# Supplementary Note: Edits to an Antibody Fv Against a TfoX N-Terminal Domain

A tryptophan held between two prolines is the most distinctive feature of the targeted site. It lies in a loop of the TfoX N-terminal domain-containing protein from an unclassified Armatimonadota bacterium. Nearby are a second loop carrying a phenylalanine followed by two glycines, a pair of adjacent aspartates, and a methionine close to the domain's C-terminal half. The site therefore offers large nonpolar surfaces beside concentrated negative charge.

Target sequence: MPNDKAQIEAWMAQMNAHTPVRTRAMFGGHGFYAGDIFFALADDNHLYFKVDDSNRADFESHGMEPFVPWPGAAPMGYYPLPTAILNDPEELGVWMDAAIAVAEANKKPARPRKKKA

Starting binder, heavy and light variable domains: VH: EVQLVESGGGLVQPGGSLRLSCAASGFTFSDYPMNWVRQAPGKGLEWVGFITSEKYGETTEYSTSVKGRFTISRDNSKNTLYLQMNSLRAEDTAVYYCARGTPGVPAEFWGQGTLVTVSS VL: DIQMTQSPSSLSASVGDRVTITCRASSSVDFFHWYQQKPGKAPKLLIYDVSSLYSGVPSRFSGSGSGTDYTLTISSLQPEDFATYYCQQITGDTATFGQGTKLEIK

Here is the predicted structure of the unmutated complex.
């Protein structure tokens, strides 16, 4: 736990440099919020961002694989943040904005979404 | 095979105490957060509380209905989850289930439950 | 404090029917799940993270929704689907179940 707390605090500091972020404990991990928007989680010393079709290719191009909550489970819509992105404040902000946008879209009532990459 | 077996339920007087156990097998118990969920007879499900895995410090959180009266603990060397229930009330009468969780999914796998009856 | 309201509270349907159960949260939630509980048995995870089927769950079950409105659908009801269905929300370190929907097979 102490190592995970320090890691959580370090990620919080990096993300808060871009936009206000708060964290809460979440059933064996931590959730991260921009305002009321849950956009990231921490598990097993990895920071995961929320992903859909709009930003999946960014993560896949860095060789990231989706979060699997238990052995044999279907992947959830979260991918580990690449270390190169975490350590680049400008890119981190871009990827945070994308994950927040994905999470915001999931809060709206079901409506057709038409997007061109 | 994943198994969770609750024990320790029974009849207890209001104001009394009882300790429930949940024996785990078939997985690396210390890696998983664990939850207690209860169901009063003929009623719906109510989350009671959780305890995090060893690497997250085994921290606990409780529903407001039990906070201050119930304590969740675990003994990872014995693969056992515990629920200490103090100052029991009639409304605590329920079947108590233990459940294995993960981040975002607190009750992926459930035990079969143990009945606690709080009655004079 | 997020409240979960399931509709309907109970229903009866025939084998082969399409059944829809809804769950409404009082505000947006972080995670959303469905559970099935047969009489005298422990609940079982049915669908996690809105739409992912738990291991061994038949493909006639599906889940959908976003924001505050979520739906469980059984496309062709089978006799073994007689059960009570519960939705669950997760927001931070709190979890709330809906009051349940009892499904009876005619």
């Amino acid at each position: 736990m102490p190592n995970d707390k320090a890691q959580i605090e370090a990620w919080m500091a990096q993300m808060n440099a871009h936009t206000p972020v708060r964290t809460r404990a979440m059933f064996g991990g931590h959730g991260f919020y921009a305002g009321d928007i849950f956009f990231a989680l921490a598990d097993d010393n990895h920071l995961y961002f929320k992903v859909d079709d709009s930003n999946r290719a960014d993560f896949e191009s860095h060789g990231m694989e989706p979060f699997v909550p238990w052995p044999g489970a279907a992947p959830m819509g979260y991918y580990p943040l690449p270390t190169a992105i975490l350590n680049d404040p400008e890119e981190l902000g871009v990827w945070m904005d994308a994950a927040i946008a994905v999470a915001e879209a999931n809060k709206k009532p079901a409506r057709p979404r038409k997007k061109k990459a | 095979e994943v198994q969770l077996v609750e024990s320790g339920g029974g009849l207890v007087q209001p104001g009394g105490s009882l300790r429930l156990s949940c024996a785990a097998s078939g997985f690396t118990f210390s890696d998983y957060p664990m939850n207690w969920v209860r169901q009063a007879p003929g009623k719906g499900l109510e989350w009671v509380g959780f305890i995090t895995s060893e690497k997250y410090g085994e921290t606990t959180e409780y529903s407001t209905s039990v906070k201050g009266r119930f304590t969740i603990s675990r003994d990872n060397s014995k693969n056992t989850l515990y629920l200490q229930m103090n100052s029991l009330r009639a409304e605590d009468t329920a079947v108590y289930y233990c459940a294995r969780g993960t981040p975002g999914v607190p009750a992926e796998f459930w035990g079969q439950g143990t009945l606690v009856t709080v009655s004079s | 404090d997020i409240q979960m309201t399931q509709s309907p509270s109970s229903l009866s349907a025939s084998v082969g029917d399409r059944v829809t159960i809804t769950c409404r949260a009082s505000s947006s939630v972080d995670f959303f799940h469905w559970y099935q509980q047969k009489p005298g048995k422990a609940p079982k995870l049915l669908i996690y993270d809105v739409s992912s089927l738990y291991s061994g769950v038949p493909s006639r079950f599906s889940g959908s929704g976003s924001g505050t409105d979520y739906t469980l659908t059984i496309s062709s009801l089978q006799p073994e689907d007689f059960a009570t269905y519960y939705c669950q929300q997760i927001t931070g370190d709190t979890a709330t179940f809906g009051q349940g929907t009892k499904l009876e097979i005619k």

Every structure and every outcome below was computed, and none was measured; whether any of these antibodies binds is unknown. Residues are numbered sequentially along each chain shown, not by an antibody scheme.

In the starting model, the heavy chain covered target Phe27 with Pro33, Trp47, Phe50 and Pro106, and its Lys55 formed a salt bridge with target Asp44. The light chain placed Asp30 and Phe31 around target Met26 and Phe38, while its Tyr48 and Tyr54 lay against target Trp70. Each mutant was compared with the parent, meaning the best design so far.

## Heavy F50M with light D49W

Heavy F50M (CDR-H2) and light D49W (CDR-L2) were made together, and the predicted effect was strongly negative. The starting design remained the parent. In it, heavy Phe50 lay against target Phe27 and light Asp49 touched target Met76. The mutant's placement on the target was too uncertain for its new contacts to be read, so the contacts do not explain the result or separate the two edits.

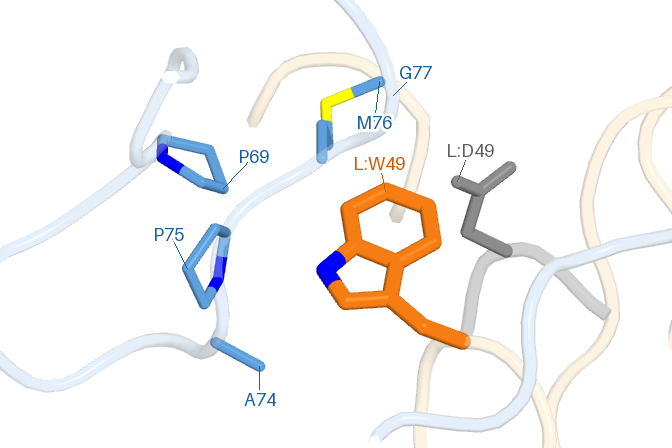
Light D49W, with the old side chain in gray, the new one in orange, and target residues including Pro69, Pro75, Met76 and Gly77 in blue. Here and below, any dashes link polar atoms that lie close in one sampled model; only those that persist from model to model count as bonds in the text.

## Heavy V105N with light I90A

Heavy V105N (CDR-H3) and light I90A (CDR-L3) produced a mutant that scored above the parent and replaced it. Heavy Val105 had touched target Trp70; Asn105 reached both Pro69 and Trp70. Light Ala90 kept the contact with target Phe27 that Ile90 had made. The binder also shifted, bringing heavy Tyr32 and Pro33 onto Trp70 but losing the contacts of heavy Trp47 and Pro106 with Phe27. The smaller alanine may have eased that shift, though the edits were not separated.

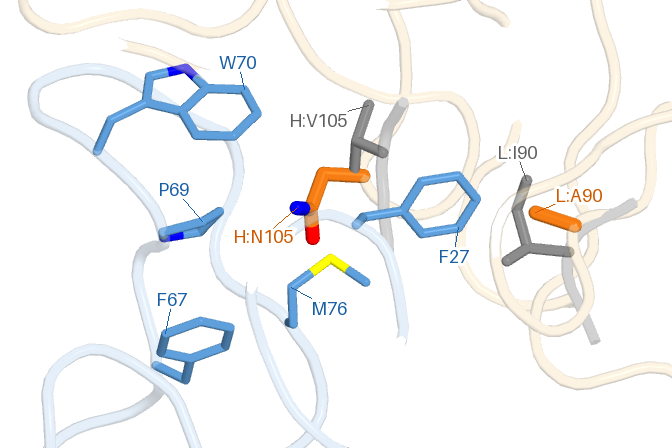
Heavy V105N and light I90A, shown with target Phe27, Phe67, Pro69, Trp70 and Met76.

## Light D49I

Light D49I, tested alone in CDR-L2, was predicted to be damaging, and the parent was kept. The parent's Asp49 side chain hydrogen-bonded to the backbone of target Gly77. Ile49 packed against target Met76 instead, and a hydrogen bond from light Tyr48 to the backbone of target Pro75 also disappeared. A plausible reason is that nonpolar isoleucine could not replace the lost polar contact.

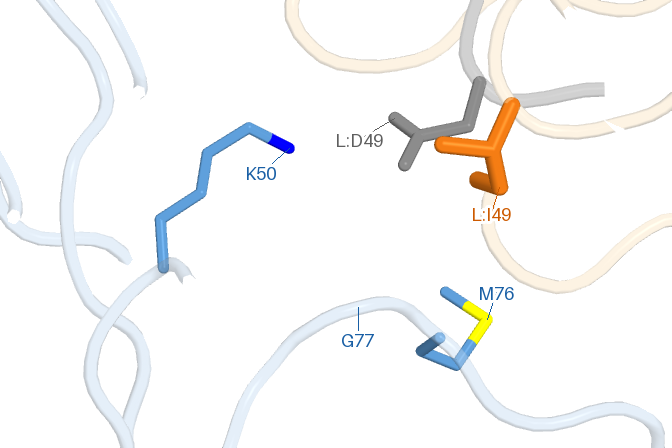
Light D49I, shown with target Lys50, Met76 and Gly77.

## Heavy T52K with light S52T

With heavy T52K (CDR-H2) and light S52T (CDR-L2) in place, predicted affinity fell, so the parent stood. Heavy Thr52 had only grazed target Phe27, whereas Lys52 lay against both Phe27 and Gly28. Light residue 52 had no steady target contact before or after. More contact did not help here, perhaps because the added positive charge found no acidic partner.

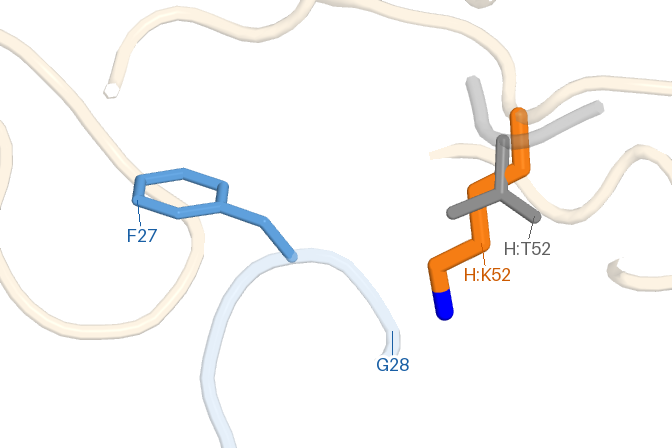
Heavy T52K, shown with target Phe27 and Gly28.

## Heavy Y56A with light Y48N

Heavy Y56A (CDR-H2) and light Y48N (framework) were tolerated as a pair: the mutant scored level with the parent, which was retained. Heavy Tyr56 had packed against target Met1, Pro2, Gly28 and Asp43, with a hydrogen bond to Asp43; Ala56 merely brushed Asn3. Light Tyr48 had contacted target Ala74 and hydrogen-bonded to the Pro75 backbone, while Asn48 moved to Trp70. The mutant adopted a different pose, which may have offset these losses.

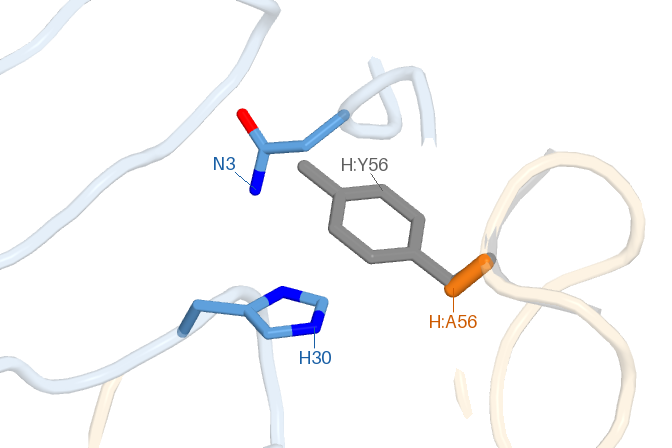
Heavy Y56A, with the old binder laid onto the new pose beside target Asn3 and His30.

## Heavy P33N, P103I and E108P

Three heavy-chain edits, P33N in CDR-H1 with P103I and E108P in CDR-H3, gave a mutant expected to be a stronger binder, and it became the parent. Pro33 had touched target Trp70; the Asn33 side chain hydrogen-bonded to the Phe27 backbone. Pro103 had met Phe27, while Ile103 reached Met26, Asp43 and Phe67. Glu108 gave up a hydrogen bond to the Ala74 backbone, and Pro108 packed on Trp70. The added nonpolar contact may have contributed, but the pose shifted and no single edit can be credited.

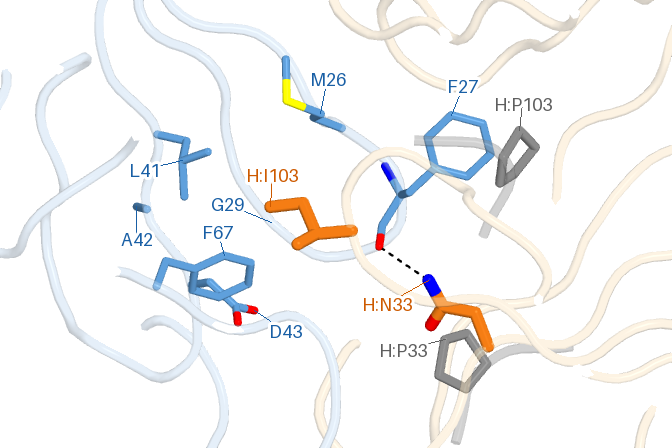
Heavy P103I and P33N, with the old binder laid onto the new pose beside target Met26, Phe27, Asp43 and Phe67.

## Heavy I103V with light D49E and A90L

Heavy I103V (CDR-H3), light D49E (CDR-L2) and light A90L (CDR-L3) were combined, and the mutant scored far below the parent, which was kept. Val103 retained target Asp43 and Phe67 but lost Met26. Light Glu49 exchanged contact with Met76 for a salt bridge with target Lys50, and Leu90 still touched Phe27. A salt bridge between light Asp30 and target Arg24 was lost. Valine's smaller side chain fits the lost Met26 contact, but the cause of the large drop remains unresolved.

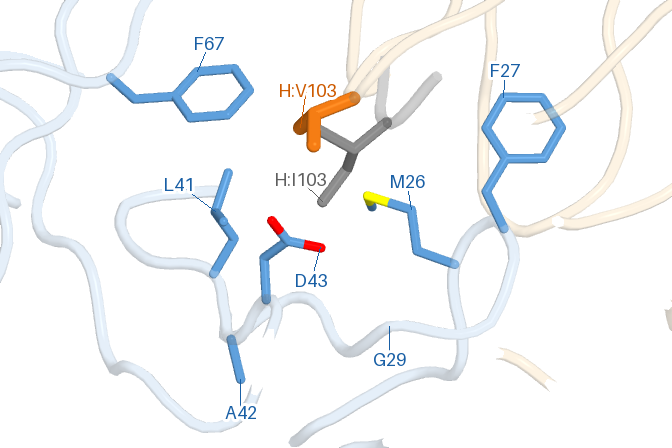
Heavy I103V, shown with target Met26, Leu41, Asp43 and Phe67.

## Heavy P106I

Heavy P106I, a single edit in CDR-H3, was predicted to be advantageous and was carried forward as the parent. Pro106 had packed on target Trp70 alone, whereas Ile106 touched Pro69, Trp70 and Met76. Heavy Thr102 lost its contact with Trp70 in the process. Isoleucine's larger nonpolar side chain probably suited this greasy patch better.

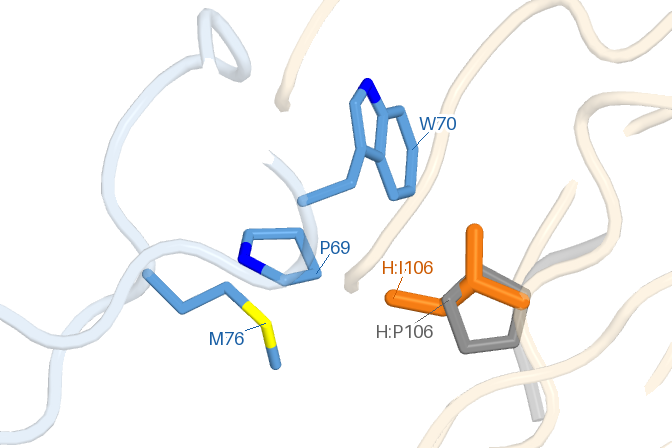
Heavy P106I, shown with target Pro69, Trp70 and Met76.

## Light D30Y with light S52R

Light D30Y (CDR-L1) and light S52R (CDR-L2) together caused a large predicted loss of affinity, leaving the parent unchanged. Asp30 had formed a salt bridge with target Arg24, hydrogen-bonded to Tyr33, and packed on Met26, Tyr33 and Phe38. Tyr30 kept only the packing on Tyr33 and Phe38. Arg52 gained contact with target Met76 and a hydrogen bond to the Pro75 backbone. Loss of the negative charge facing Arg24 may have mattered, although the edits were not isolated.

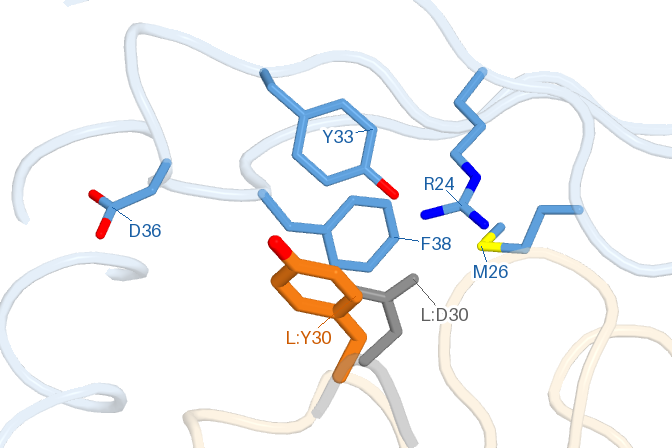
Light D30Y, shown with target Arg24, Met26, Tyr33, Asp36 and Phe38.

## Heavy T102A with heavy N105V

Heavy T102A and N105V, both in CDR-H3, yielded a mutant expected to be a weaker binder, so the parent remained. Ala102 still lay against target Pro69 and Trp70, which Thr102 had only lightly touched. Asn105 had packed on Phe27, but Val105 made no steady contact there. The salt bridge from light Asp30 to target Arg24 was also absent. The lost Phe27 contact is one possible reason, but the pair leaves it unproven.

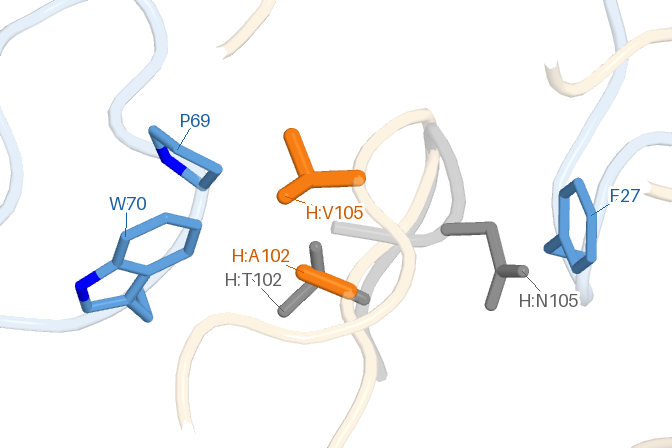
Heavy T102A and N105V, shown with target Phe27, Pro69 and Trp70.

## Heavy T52K alone

Heavy T52K was placed by itself in the current parent, and the predicted effect was negative; the parent was kept. Thr52 had grazed target Phe27 and Gly28, and Lys52 packed on Gly28. Elsewhere, heavy Lys55 lost its salt bridge with target Asp44, and heavy Tyr56 lost its hydrogen bond to that residue's backbone. Again, the new lysine gained no acidic partner, which may explain why its charge was unhelpful.

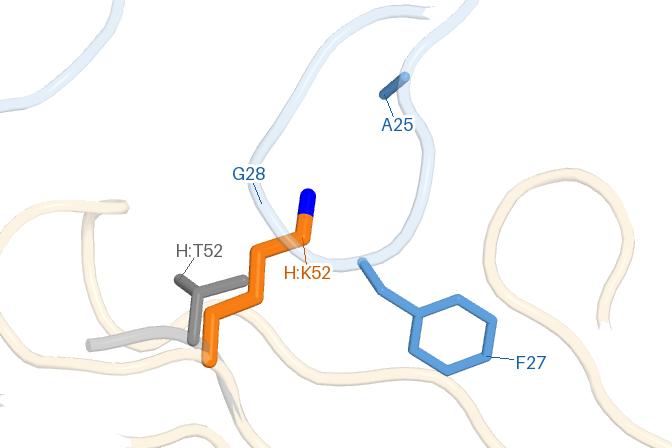
Heavy T52K in the later parent, shown with target Ala25, Phe27 and Gly28.

## Heavy N33R with light S52T

Heavy N33R (CDR-H1) and light S52T (CDR-L2) gave a mutant that scored above the parent and took its place. Asn33 had hydrogen-bonded to the backbone of target Phe27. Arg33 kept that bond, packed on Phe27, and added a salt bridge with target Asp43. Light residue 52 remained at the margin of the interface. The result came despite loss of the salt bridge between light Asp30 and target Arg24. Arginine's positive charge suits Asp43, a likely but not isolated contribution.

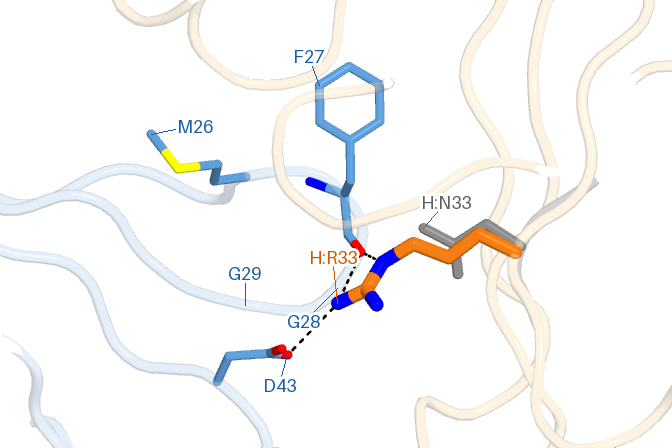
Heavy N33R, shown with target Met26, Phe27, Gly28, Gly29 and Asp43.

## Heavy N105S

Heavy N105S, a lone CDR-H3 edit, was tolerated: the mutant scored about the same as the parent, which stayed in place. Both Asn105 and Ser105 packed on target Phe27, and heavy Lys55 gained contact with target Pro2. Serine is also small and polar, which may be why the change mattered little.

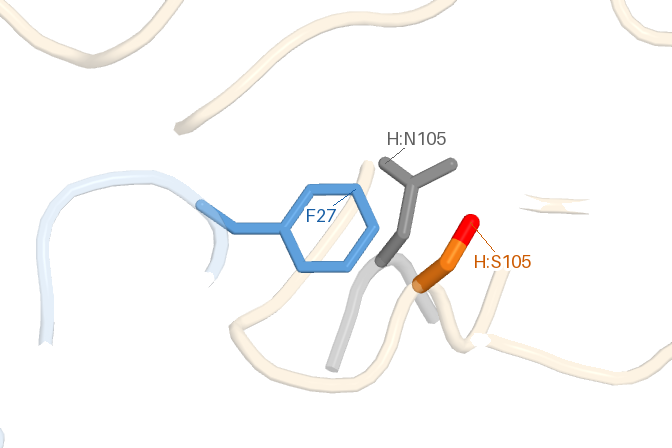
Heavy N105S, shown with target Phe27.

## Heavy T102S with light F31V

Heavy T102S (CDR-H3) and light F31V (CDR-L1) were predicted to be severely damaging in combination, and the parent was retained. Thr102 had packed on target Pro69 and Trp70, which Ser102 only grazed. Light Phe31 had contacted Met26, Phe38, Met76 and Tyr78; Val31 kept just a faint touch on Met26. Valine is smaller and lacks an aromatic ring, a plausible reason for the loss, though both edits were present.

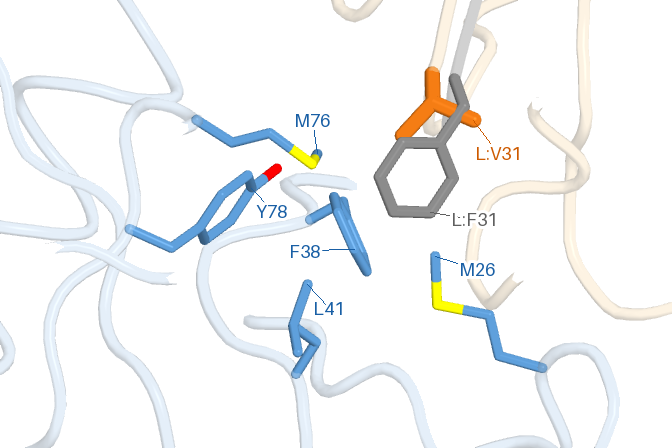
Light F31V, shown with target Met26, Phe38, Leu41, Met76 and Tyr78.

## The best design and what the target favors

The best design overall was the mutant carrying heavy N33R and light S52T on top of the earlier accepted edits. It was predicted to be far better than the starting antibody, with a confidently modelled interface.

Final binder, heavy and light variable domains: VH: EVQLVESGGGLVQPGGSLRLSCAASGFTFSDYRMNWVRQAPGKGLEWVGFITSEKYGETTEYSTSVKGRFTISRDNSKNTLYLQMNSLRAEDTAVYYCARGTIGNIAPFWGQGTLVTVSS VL: DIQMTQSPSSLSASVGDRVTITCRASSSVDFFHWYQQKPGKAPKLLIYDVSTLYSGVPSRFSGSGSGTDYTLTISSLQPEDFATYYCQQATGDTATFGQGTKLEIK

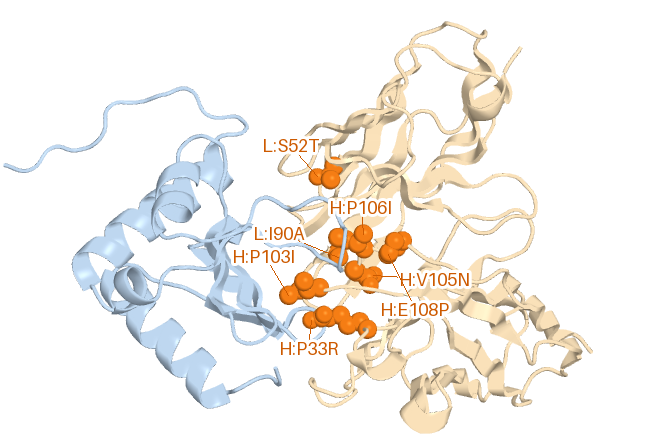
The whole final complex, with the target in pale blue, the binder in pale orange, and side chains that differ from the start as orange spheres.

The predictions favor a nonpolar CDR-H3 surface against target Pro69, Trp70 and Met76. Heavy Ile106 has the clearest support, having been tested alone. Heavy Ile103 and Pro108 fit the same pattern, but they arrived together. At heavy 105, asparagine and serine were interchangeable; valine fared worse only alongside another edit.

Around target Phe27, the final model uses heavy Phe50 and Arg33 and light Ala90. Arg33 also pairs with Asp43, while heavy Lys55 pairs with Asp44. Positive charge is thus favored where it meets these aspartates, but not at heavy 52, where lysine was unfavorable both alone and in combination.

On the light chain, the predictions favor keeping Asp49: isoleucine was worse alone, and tryptophan and glutamate accompanied large losses in combinations. Asp30, which hydrogen-bonds to target Tyr33, and the broad aromatic Phe31 also look worth keeping, though their replacements were never tested alone. Heavy Tyr56 and light Tyr48 make many contacts, yet their joint replacement was tolerated, so contact alone is an imperfect guide to predicted affinity.